Working through edits to a binder for the ribosomal protein uL29

The target is large ribosomal subunit protein uL29, from Bacteria.

Target sequence: MKVTELRNYTDDELKRLLEEKKRRLMELRFQHAMGQLRNTSLIEETKRDIARVKTILRERELGIRR

Starting binder sequence: SDKEERGRRIKKLLKRAARKRIAKLKKRLLKGKSEEEVQSKIDVVLSAYDSIDPSDLEDFSDSEVRAVQKDLFKIAKNFLFQ

Structure prediction before any mutation:
């Protein structure tokens, strides 16, 4: 997801999205460990989304409104 | 720390629950497969549980742990019956 799209989310929406992405990443890694994941780029994409959501939440905690 | 210990506890819980459910499915898994084939697939599943990074689990609420337990085992069960 693009950072600009994520910045339109409320804090509560971002927190829910973060938990959903963390669970998705675990499921992808679990599938990969069993040789069941064909598109391994999904792991890196999910990691990037998690990092982007965390960055936005951190900025809002520090008083940087974006 | 307490968070690191929580992650390790959740990981152990997930694997123990999976072992119990696999034991209950074993007769069904052996239909059409040898003991060796079934055990090999069980070993792959348990290895996948061992590969989980406990740091990814340490912040989960109890309800999130229950959801992950269900979702991961659904994936494992589909693999076992292939």
């Amino acid at each position: 997801m693009k950072v600009t799209e994520l910045r339109n989310y409320t804090d509560d929406e971002l927190k829910r999205l973060l938990e959903e992405k963390k669970r998705r990443l675990m499921e992808l890694r679990f599938q990969h460990a069993m040789g069941q994941l064909r598109n391994t780029s999904l792991i890196e994409e999910t990691k990037r989304d998690i990092a982007r959501v965390k960055t936005i939440l951190r900025e809002r905690e520090l008083g940087i409104r974006r | 720390s307490d968070k690191e210990e929580r992650g390790r506890r959740i990981k152990k819980l997930l694997k123990r629950a999976a072992r119990k459910r696999i034991a209950k499915l074993k007769k069904r898994l052996l239909k059409g497969k040898s003991e060796e084939e079934v055990q090999s697939k069980i070993d792959v599943v348990l290895s996948a549980y061992d590969s989980i990074d406990p740091s990814d689990l340490e912040d989960f609420s109890d309800s999130e742990v229950r959801a992950v337990q269900k979702d991961l085992f659904k994936i494992a069960k589909n693999f076992l019956f292939q």

Every structure and every binding outcome below is computed, and nothing here has been measured.

Trial 1 starts from the starting binder, which is the best design so far. What happens with K33M + V68L + I75L, the first in a loop and the other two on helix 4?

Result: The trio is predicted to bind about as well as before, so the best design so far stays as it is. Binder residue I75 lies against the target's E27, F30 and Q31, and L75 keeps all three. V68 rests on the target's R23, while L68 moves to M26. Position 33 has no steady contact either way. Leucine and isoleucine are alike in size and greasiness, which may be why so little changes.

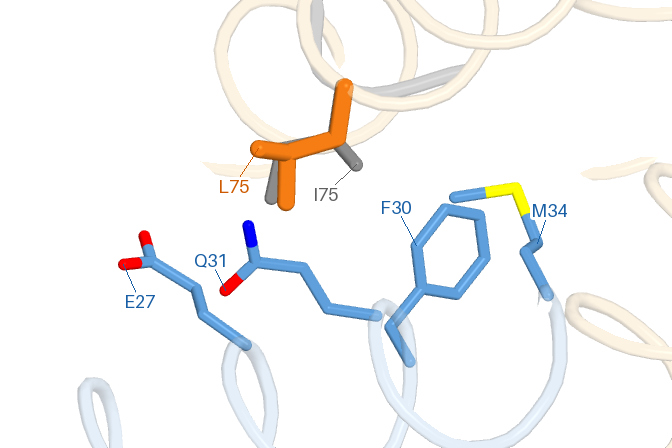
Close-up of I75L, with the old side chain gray, the new one orange and the target's E27, F30, Q31 and M34 in blue. Dashes in these pictures mark polar contacts in a single prediction; only those that persist from model to model count as bonds in the text.

Trial 2 returns to the same best design. What do F60Q + L72F + A76I do, with one edit in the loop before helix 4 and two on that helix?

Result: Again the computed ranking hardly moves, and the edits are not kept. F60 covers the target's M26, whereas Q60 only grazes E19 and M26. On helix 4, F72 holds L72's contacts with M26, E27 and F30, and I76 still meets F30. The helix 4 contacts that persist may make up for the weaker one at position 60.

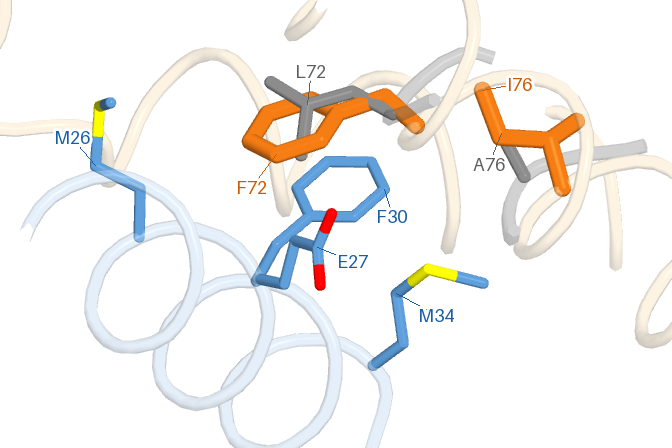
Close-up of L72F and A76I beside the target's M26, E27, F30 and M34.

Trial 3 tries A48V + Y49F on helix 2, together with F60R in the loop. Does the best design so far gain or lose?

Result: The edited binder ranks worse in the predictions and is set aside. V48 keeps the target's F30 and M34 and adds A33, and F49 stays on F30. R60, however, leaves M26 for R23, while V44 loses M34 and A76 loses F30. Arginine beside the target's own arginine brings two positive charges together, a likely handicap, though the edits were not tested apart.

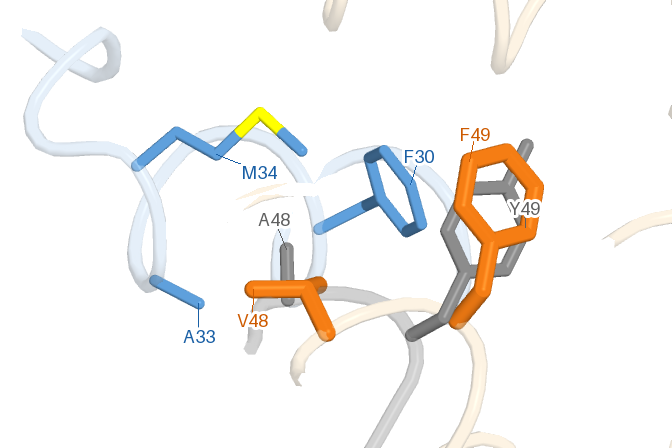
Close-up of A48V and Y49F beside the target's F30, A33 and M34.

Trial 4 combines I52E in a loop, L57F on helix 3 and I75V on helix 4. How does the best design so far respond?

Result: This combination is a poorer predicted binder, so nothing carries forward. E52, like I52, makes only glancing contact, now with the target's M26, R29 and F30. F57 remains on M26. V75 keeps F30 and Q31 but gives up E27, which L72 also loses, while D56 gains M26. A charged glutamate near greasy M26 and F30 may be a poor match, but the trial cannot separate its share.

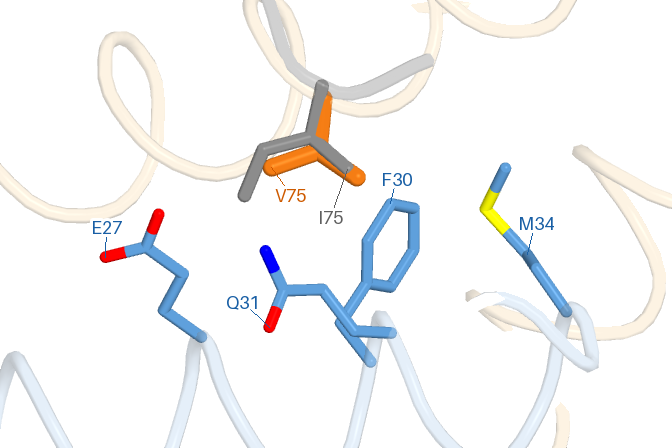
Close-up of I75V beside the target's E27, F30, Q31 and M34.

Trial 5 makes D56Q on helix 3, V68T on helix 4 and Q82N at the chain's end. Does removing the charge at position 56 matter?

Result: Binding is predicted to be about the same, and the best design so far stands. D56 forms a salt bridge with the target's R29, whereas uncharged Q56 only brushes L25, M26 and R29. T68 trades R23 for M26. N82 loses the hydrogen bond that Q82 makes to Q36. The contacts do not explain why these losses cost so little.

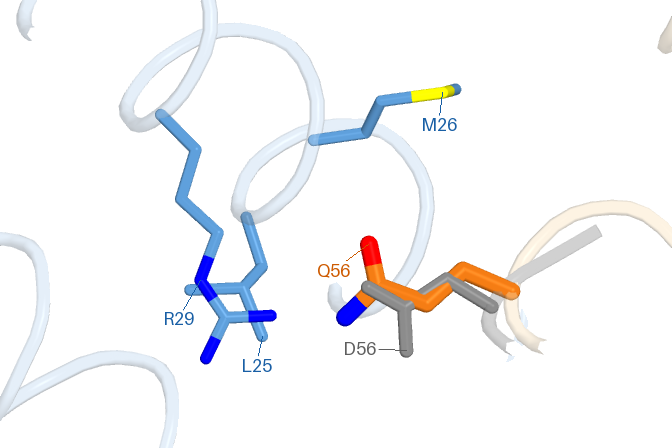
Close-up of D56Q beside the target's L25, M26 and R29.

Trial 6 brings V44A on helix 2, D59W in a loop and L72I on helix 4. Can the best design so far take all three?

Result: The trio is predicted to diminish binding, and the best design so far is unchanged. V44 sits on the target's M34, which A44 scarcely reaches. W59 grazes K22 just as D59 does, and I72 keeps M26, E27 and F30. Alanine's smaller side chain covers less of M34, which may be part of the cost.

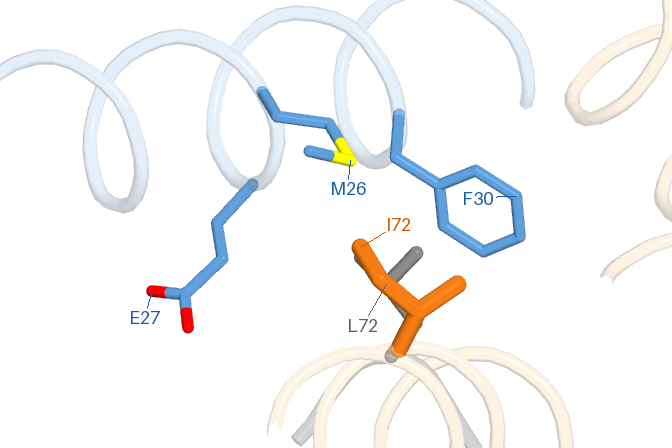
Close-up of L72I beside the target's M26, E27 and F30.

Trial 7 also uses V44A, now with L57F on helix 3 and L72F on helix 4. Does the new company change the outcome?

Result: This version is predicted to bind about equally well, which is not enough to replace the best design so far. A44 again loses most of its hold on the target's M34, and F57 sits more loosely on M26 than L57 does. F72 keeps M26, E27 and F30. D56 gives up its salt bridge with R29 but gains M26, and A48 gains A33. E64 no longer crowds the like-charged E19, a relief that may offset some of the losses.

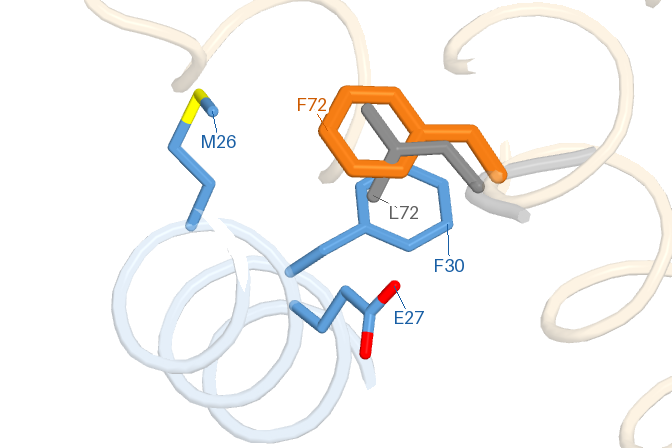
Close-up of L72F beside the target's M26, E27 and F30.

Trial 8 tests Y49W on helix 2, D71E on helix 4 and Q82F at the chain's end. What do two larger aromatics and a longer acid bring?

Result: They bring no clear predicted change, and the best design so far remains. W49 stays on the target's F30. E71 reaches R23 and E27, yet its negative charge still faces that of E27. F82 loses the hydrogen bond to Q36, and V44 loses M34. Meanwhile D59 gains a salt bridge and a backbone hydrogen bond to K22, and D56 gains M26. Gains and losses may roughly cancel.

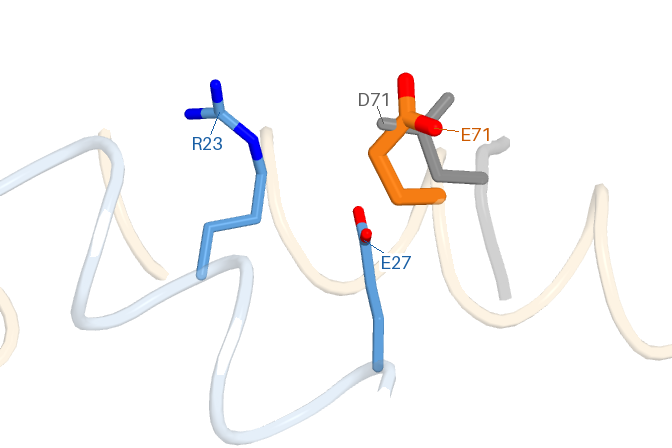
Close-up of D71E beside the target's R23 and E27.

Trial 9 makes K70E + D71S + F79V, all on helix 4. What follows when position 71 loses its charge and position 79 shrinks?

Result: The new binder ranks better in the predictions and becomes the best design so far, with all three edits carried forward. D71 sets a negative charge near the target's E27, whereas S71 packs on E27 and hydrogen-bonds to it. V79 keeps F79's contacts with M34 and Q36, and D59 gains a salt bridge with K22. Position 70 has no steady contact before or after. Relief of the repulsion at E27 is a plausible contributor, though not an isolated one.

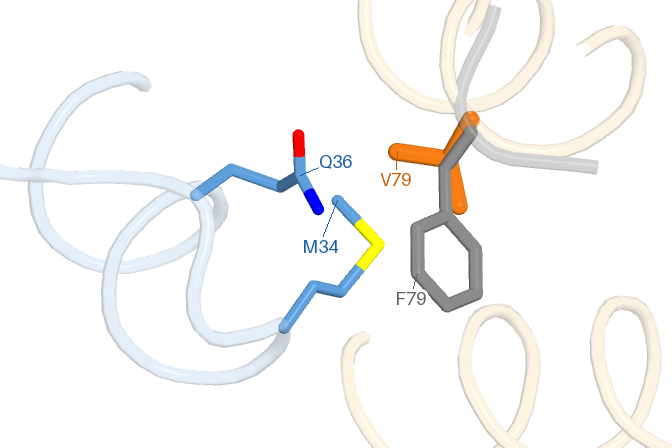
Close-up of F79V beside the target's M34 and Q36.

Trial 10 builds on that design with S63R + V68L + I75V, again all on helix 4. Does a new positive charge at position 63 find a partner?

Result: It does in the model, and the trio is predicted to boost binding, so these edits join the best design so far. S63 has no steady contact, but R63 forms a salt bridge with the target's E19. L68 settles on M26, giving up R23. V75 keeps F30 and Q31 without E27, the same shift seen in trial 4's losing set. A76 loses F30, while D56 gains M26, D59 a backbone hydrogen bond to K22, and S71 a hydrogen bond to R23. The opposite charges of R63 and E19 probably help.

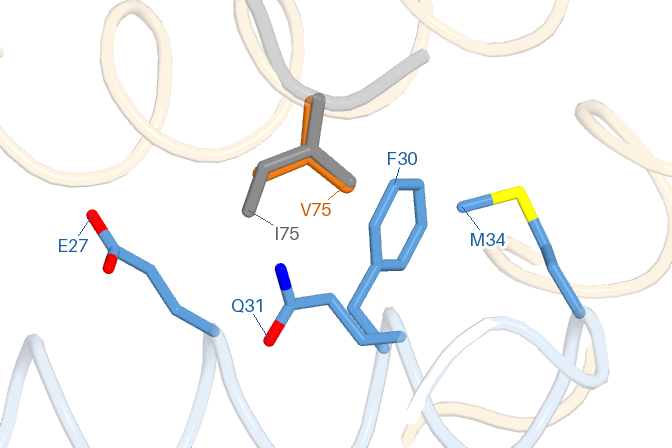
Close-up of I75V beside the target's E27, F30, Q31 and M34.

Trial 11 applies I52L and D59N in loops and L72R on helix 4. How does the updated best design so far cope with arginine at position 72?

Result: The edits are predicted to destabilize the complex by a large margin, and none is kept. L72 lies on the target's E27 and F30, while R72 keeps only F30. N59 loses both the salt bridge and the backbone hydrogen bond to K22. L52 gains M26 and F30, but D56 loses its salt bridge with R29, and L57 loses M26. A charged side chain is probably a poor replacement for greasy leucine against F30.

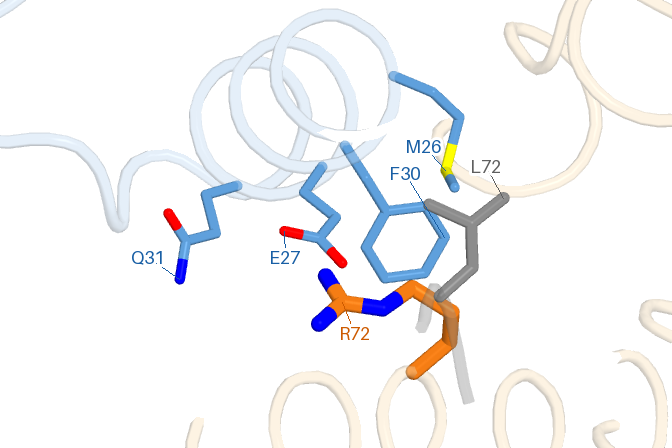
Close-up of L72R beside the target's M26, E27, F30 and Q31.

Trial 12 puts A48F on helix 2, F60L in the loop and E64Q on helix 4. Is there room for more bulk at position 48?

Result: The binder ranks far worse in the predictions, and the best design so far holds. F48 still meets the target's F30 but swaps M34 for R29. L60 leaves K22 and M26 for E19. Q64 stays on E19 but loses E64's salt bridge with K22, and R63 loses its own with E19. Uncharged glutamine cannot form a salt bridge, one likely part of the cost.

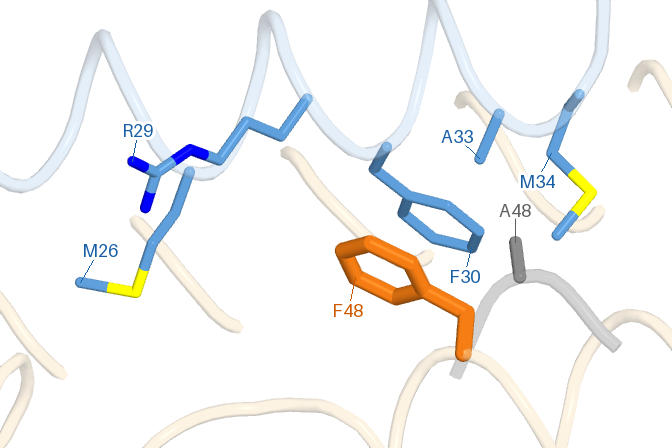
Close-up of A48F beside the target's M26, R29, F30, A33 and M34.

Trial 13 takes A48V on helix 2 with E64L and S71A on helix 4. Can greasier side chains stand in at all three sites?

Result: Together they make a poorer predicted binder, so the best design so far is kept. V48 adds the target's A33 to F30 and M34. L64 packs on E19 and R23 but forfeits the salt bridge with K22. A71 rests on E27 alone, without S71's hydrogen bonds to R23 and E27. V44 also loses M34, and F60 loses M26. Alanine's side chain cannot hydrogen-bond, which may account for some of the drop.

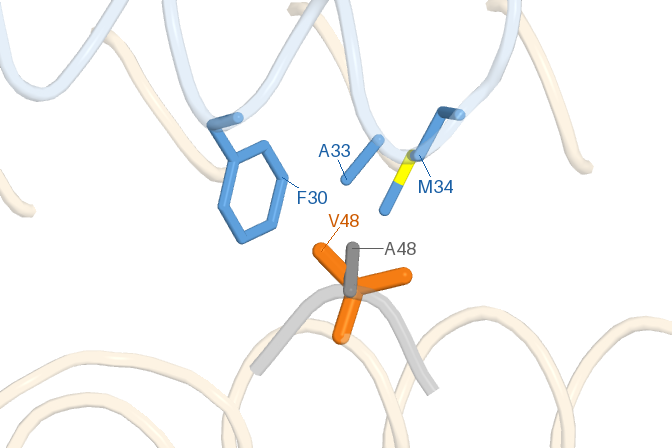
Close-up of A48V beside the target's F30, A33 and M34.

Trial 14 pairs F60Y in the loop with R63A and L72W on helix 4. Do the two aromatic edits make up for the loss of an arginine?

Result: They do not, as the set is predicted to bind far worse and is dropped. Y60's side chain hydrogen-bonds to the backbone of the target's K22, but F60's packing on K22 and M26 is gone. A63 has no steady contact. W72 hydrogen-bonds to the backbone of M26 and packs on M26 and F30, without E27. D59 loses both its bonds to K22. With no charge, A63 cannot pair with E19, a probable part of the loss.

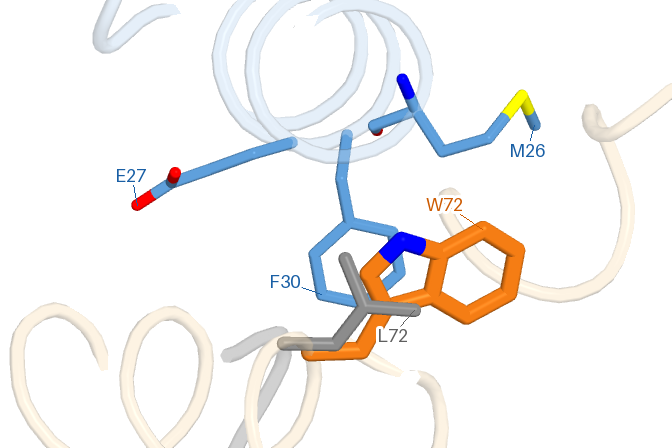
Close-up of L72W beside the target's M26, E27 and F30.

Trial 15 introduces L57D on helix 3, with S71E and V79W on helix 4. Do two new acids and a large aromatic suit the best design so far?

Result: The complex is predicted to be much less stable, and the edits are rejected. D57 stays on the target's M26 and adds a salt bridge with R29, and W79 keeps M34 and Q36. E71 packs on R23 and E27 but loses S71's hydrogen bonds. D59 loses its salt bridge with K22, and Q82 its hydrogen bond to Q36. E71 also returns a negative charge to E27's side, a likely drawback.

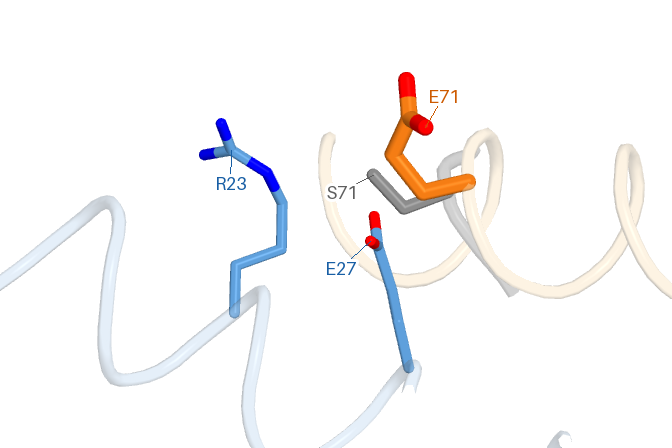
Close-up of S71E beside the target's R23 and E27.

Trial 16 makes R63Y + E64Y + V75I, all on helix 4. Can tyrosines replace a charged pair of neighbors?

Result: The edited binder ranks worse in the predictions, leaving the best design so far in place. Y63 has no steady contact, so the salt bridge with the target's E19 is lost. Y64 still packs on E19 but no longer bridges to K22. I75 regains E27 alongside F30 and Q31, and A76 regains F30, yet D59 loses both its bonds to K22. Tyrosine lacks the charges that paired with E19 and K22, which fits the decline.

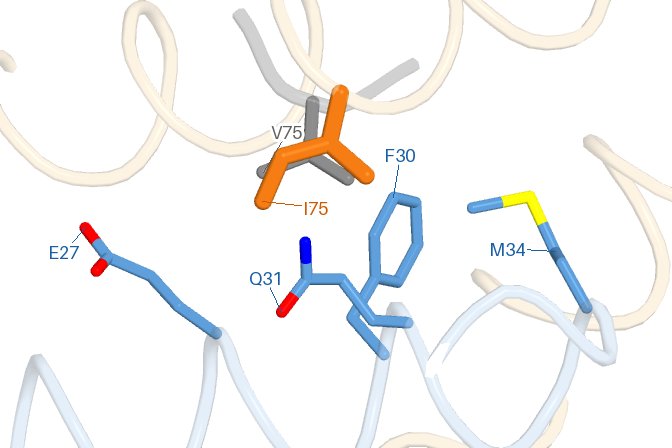
Close-up of V75I beside the target's E27, F30, Q31 and M34.

Trial 17 joins V44A on helix 2 to L68Q and L72F on helix 4. Does a polar side chain work at position 68?

Result: As part of this set it does not help, since the trio is predicted to weaken binding and is not adopted. Q68's side chain hydrogen-bonds to the backbone of the target's R23 and packs on R23 and M26. F72 meets M26 and F30 but loses E27, and A44 barely reaches M34. Polar glutamine may suit greasy M26 less well than leucine does, though the other edits could matter as much.

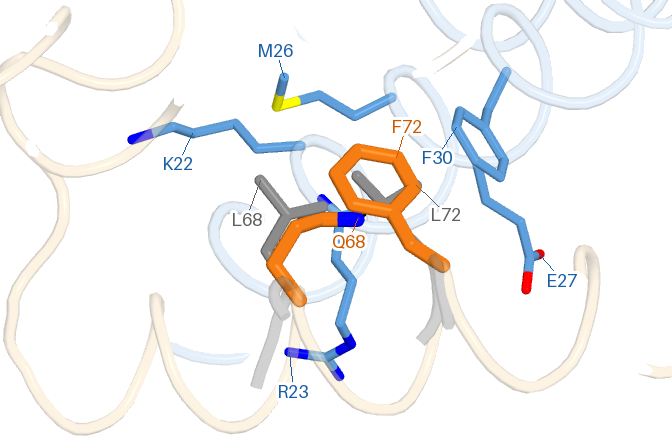
Close-up of L68Q and L72F beside the target's K22, R23, M26, E27 and F30.

Trial 18 trims F60A in the loop and makes E64D and L68I on helix 4. Are these smaller or reshaped side chains enough?

Result: They are not, because the set is predicted to bind far worse, and the best design so far stands. A60 has no steady contact, where F60 covers the target's K22 and M26. D64 packs on R23 and forms a salt bridge with it, leaving E19 and K22. I68 touches both R23 and M26. D59 loses its bonds to K22, and D56 loses M26. Alanine is probably too small to replace phenylalanine here.

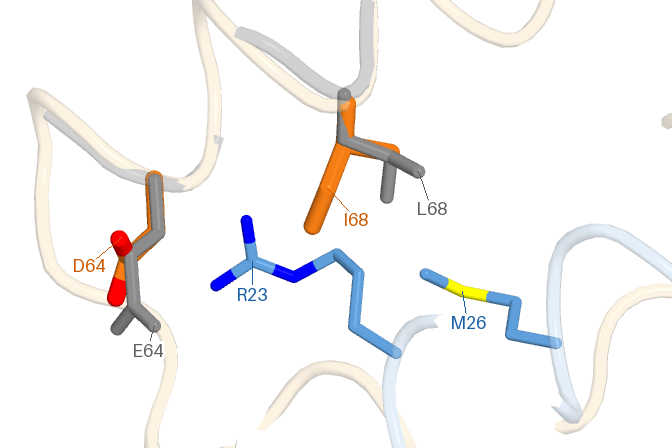
Close-up of E64D and L68I beside the target's R23 and M26, with the old binder laid onto the new pose.

The overall best is therefore the design from trial 10, carrying K70E + D71S + F79V + S63R + V68L + I75V. It is predicted to bind far better than the starting binder.

Final binder sequence: SDKEERGRRIKKLLKRAARKRIAKLKKRLLKGKSEEEVQSKIDVVLSAYDSIDPSDLEDFSDREVRALQESLFKVAKNVLFQ

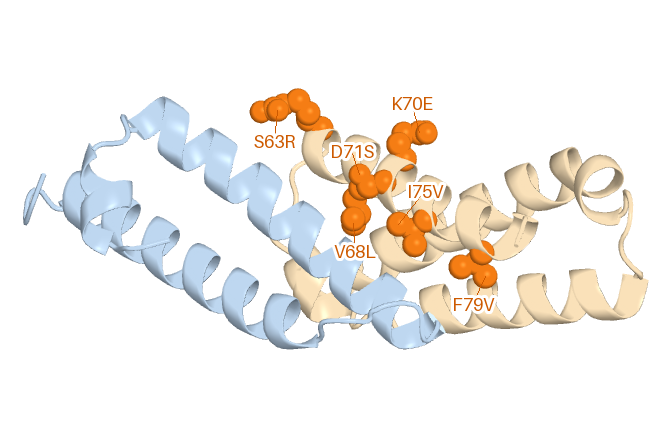
The whole final complex, with the target pale blue, the binder pale orange and the side chains that differ from the start shown as orange spheres.

What does this target want from a binder? The predictions favor greasy side chains against its M26, F30 and M34, supplied by binder positions 44, 48, 57, 60, 68, 72, 75 and 79, with an aromatic at 49. Leucine is the safest choice at 72: phenylalanine sometimes held even, while sets with arginine or tryptophan fell far behind. Valine at 75 appeared in both a losing and a winning set, so its own value is unsettled. At 60, phenylalanine is favored, although glutamine once cost little.

Around that greasy strip, the predictions favor matched charges: arginine at 63 for E19, glutamate at 64 for K22, and aspartate at 59 for K22. Aspartate at 56 can pair with R29, but losing it once made little difference. At 71, small, polar serine looks better suited than an acid facing E27, or than alanine.

What to avoid is uncharged replacements at 63 and 64, extra bulk at 48, and arginine near R23. Since edits always came in threes, each of these lessons is a lean rather than a proof.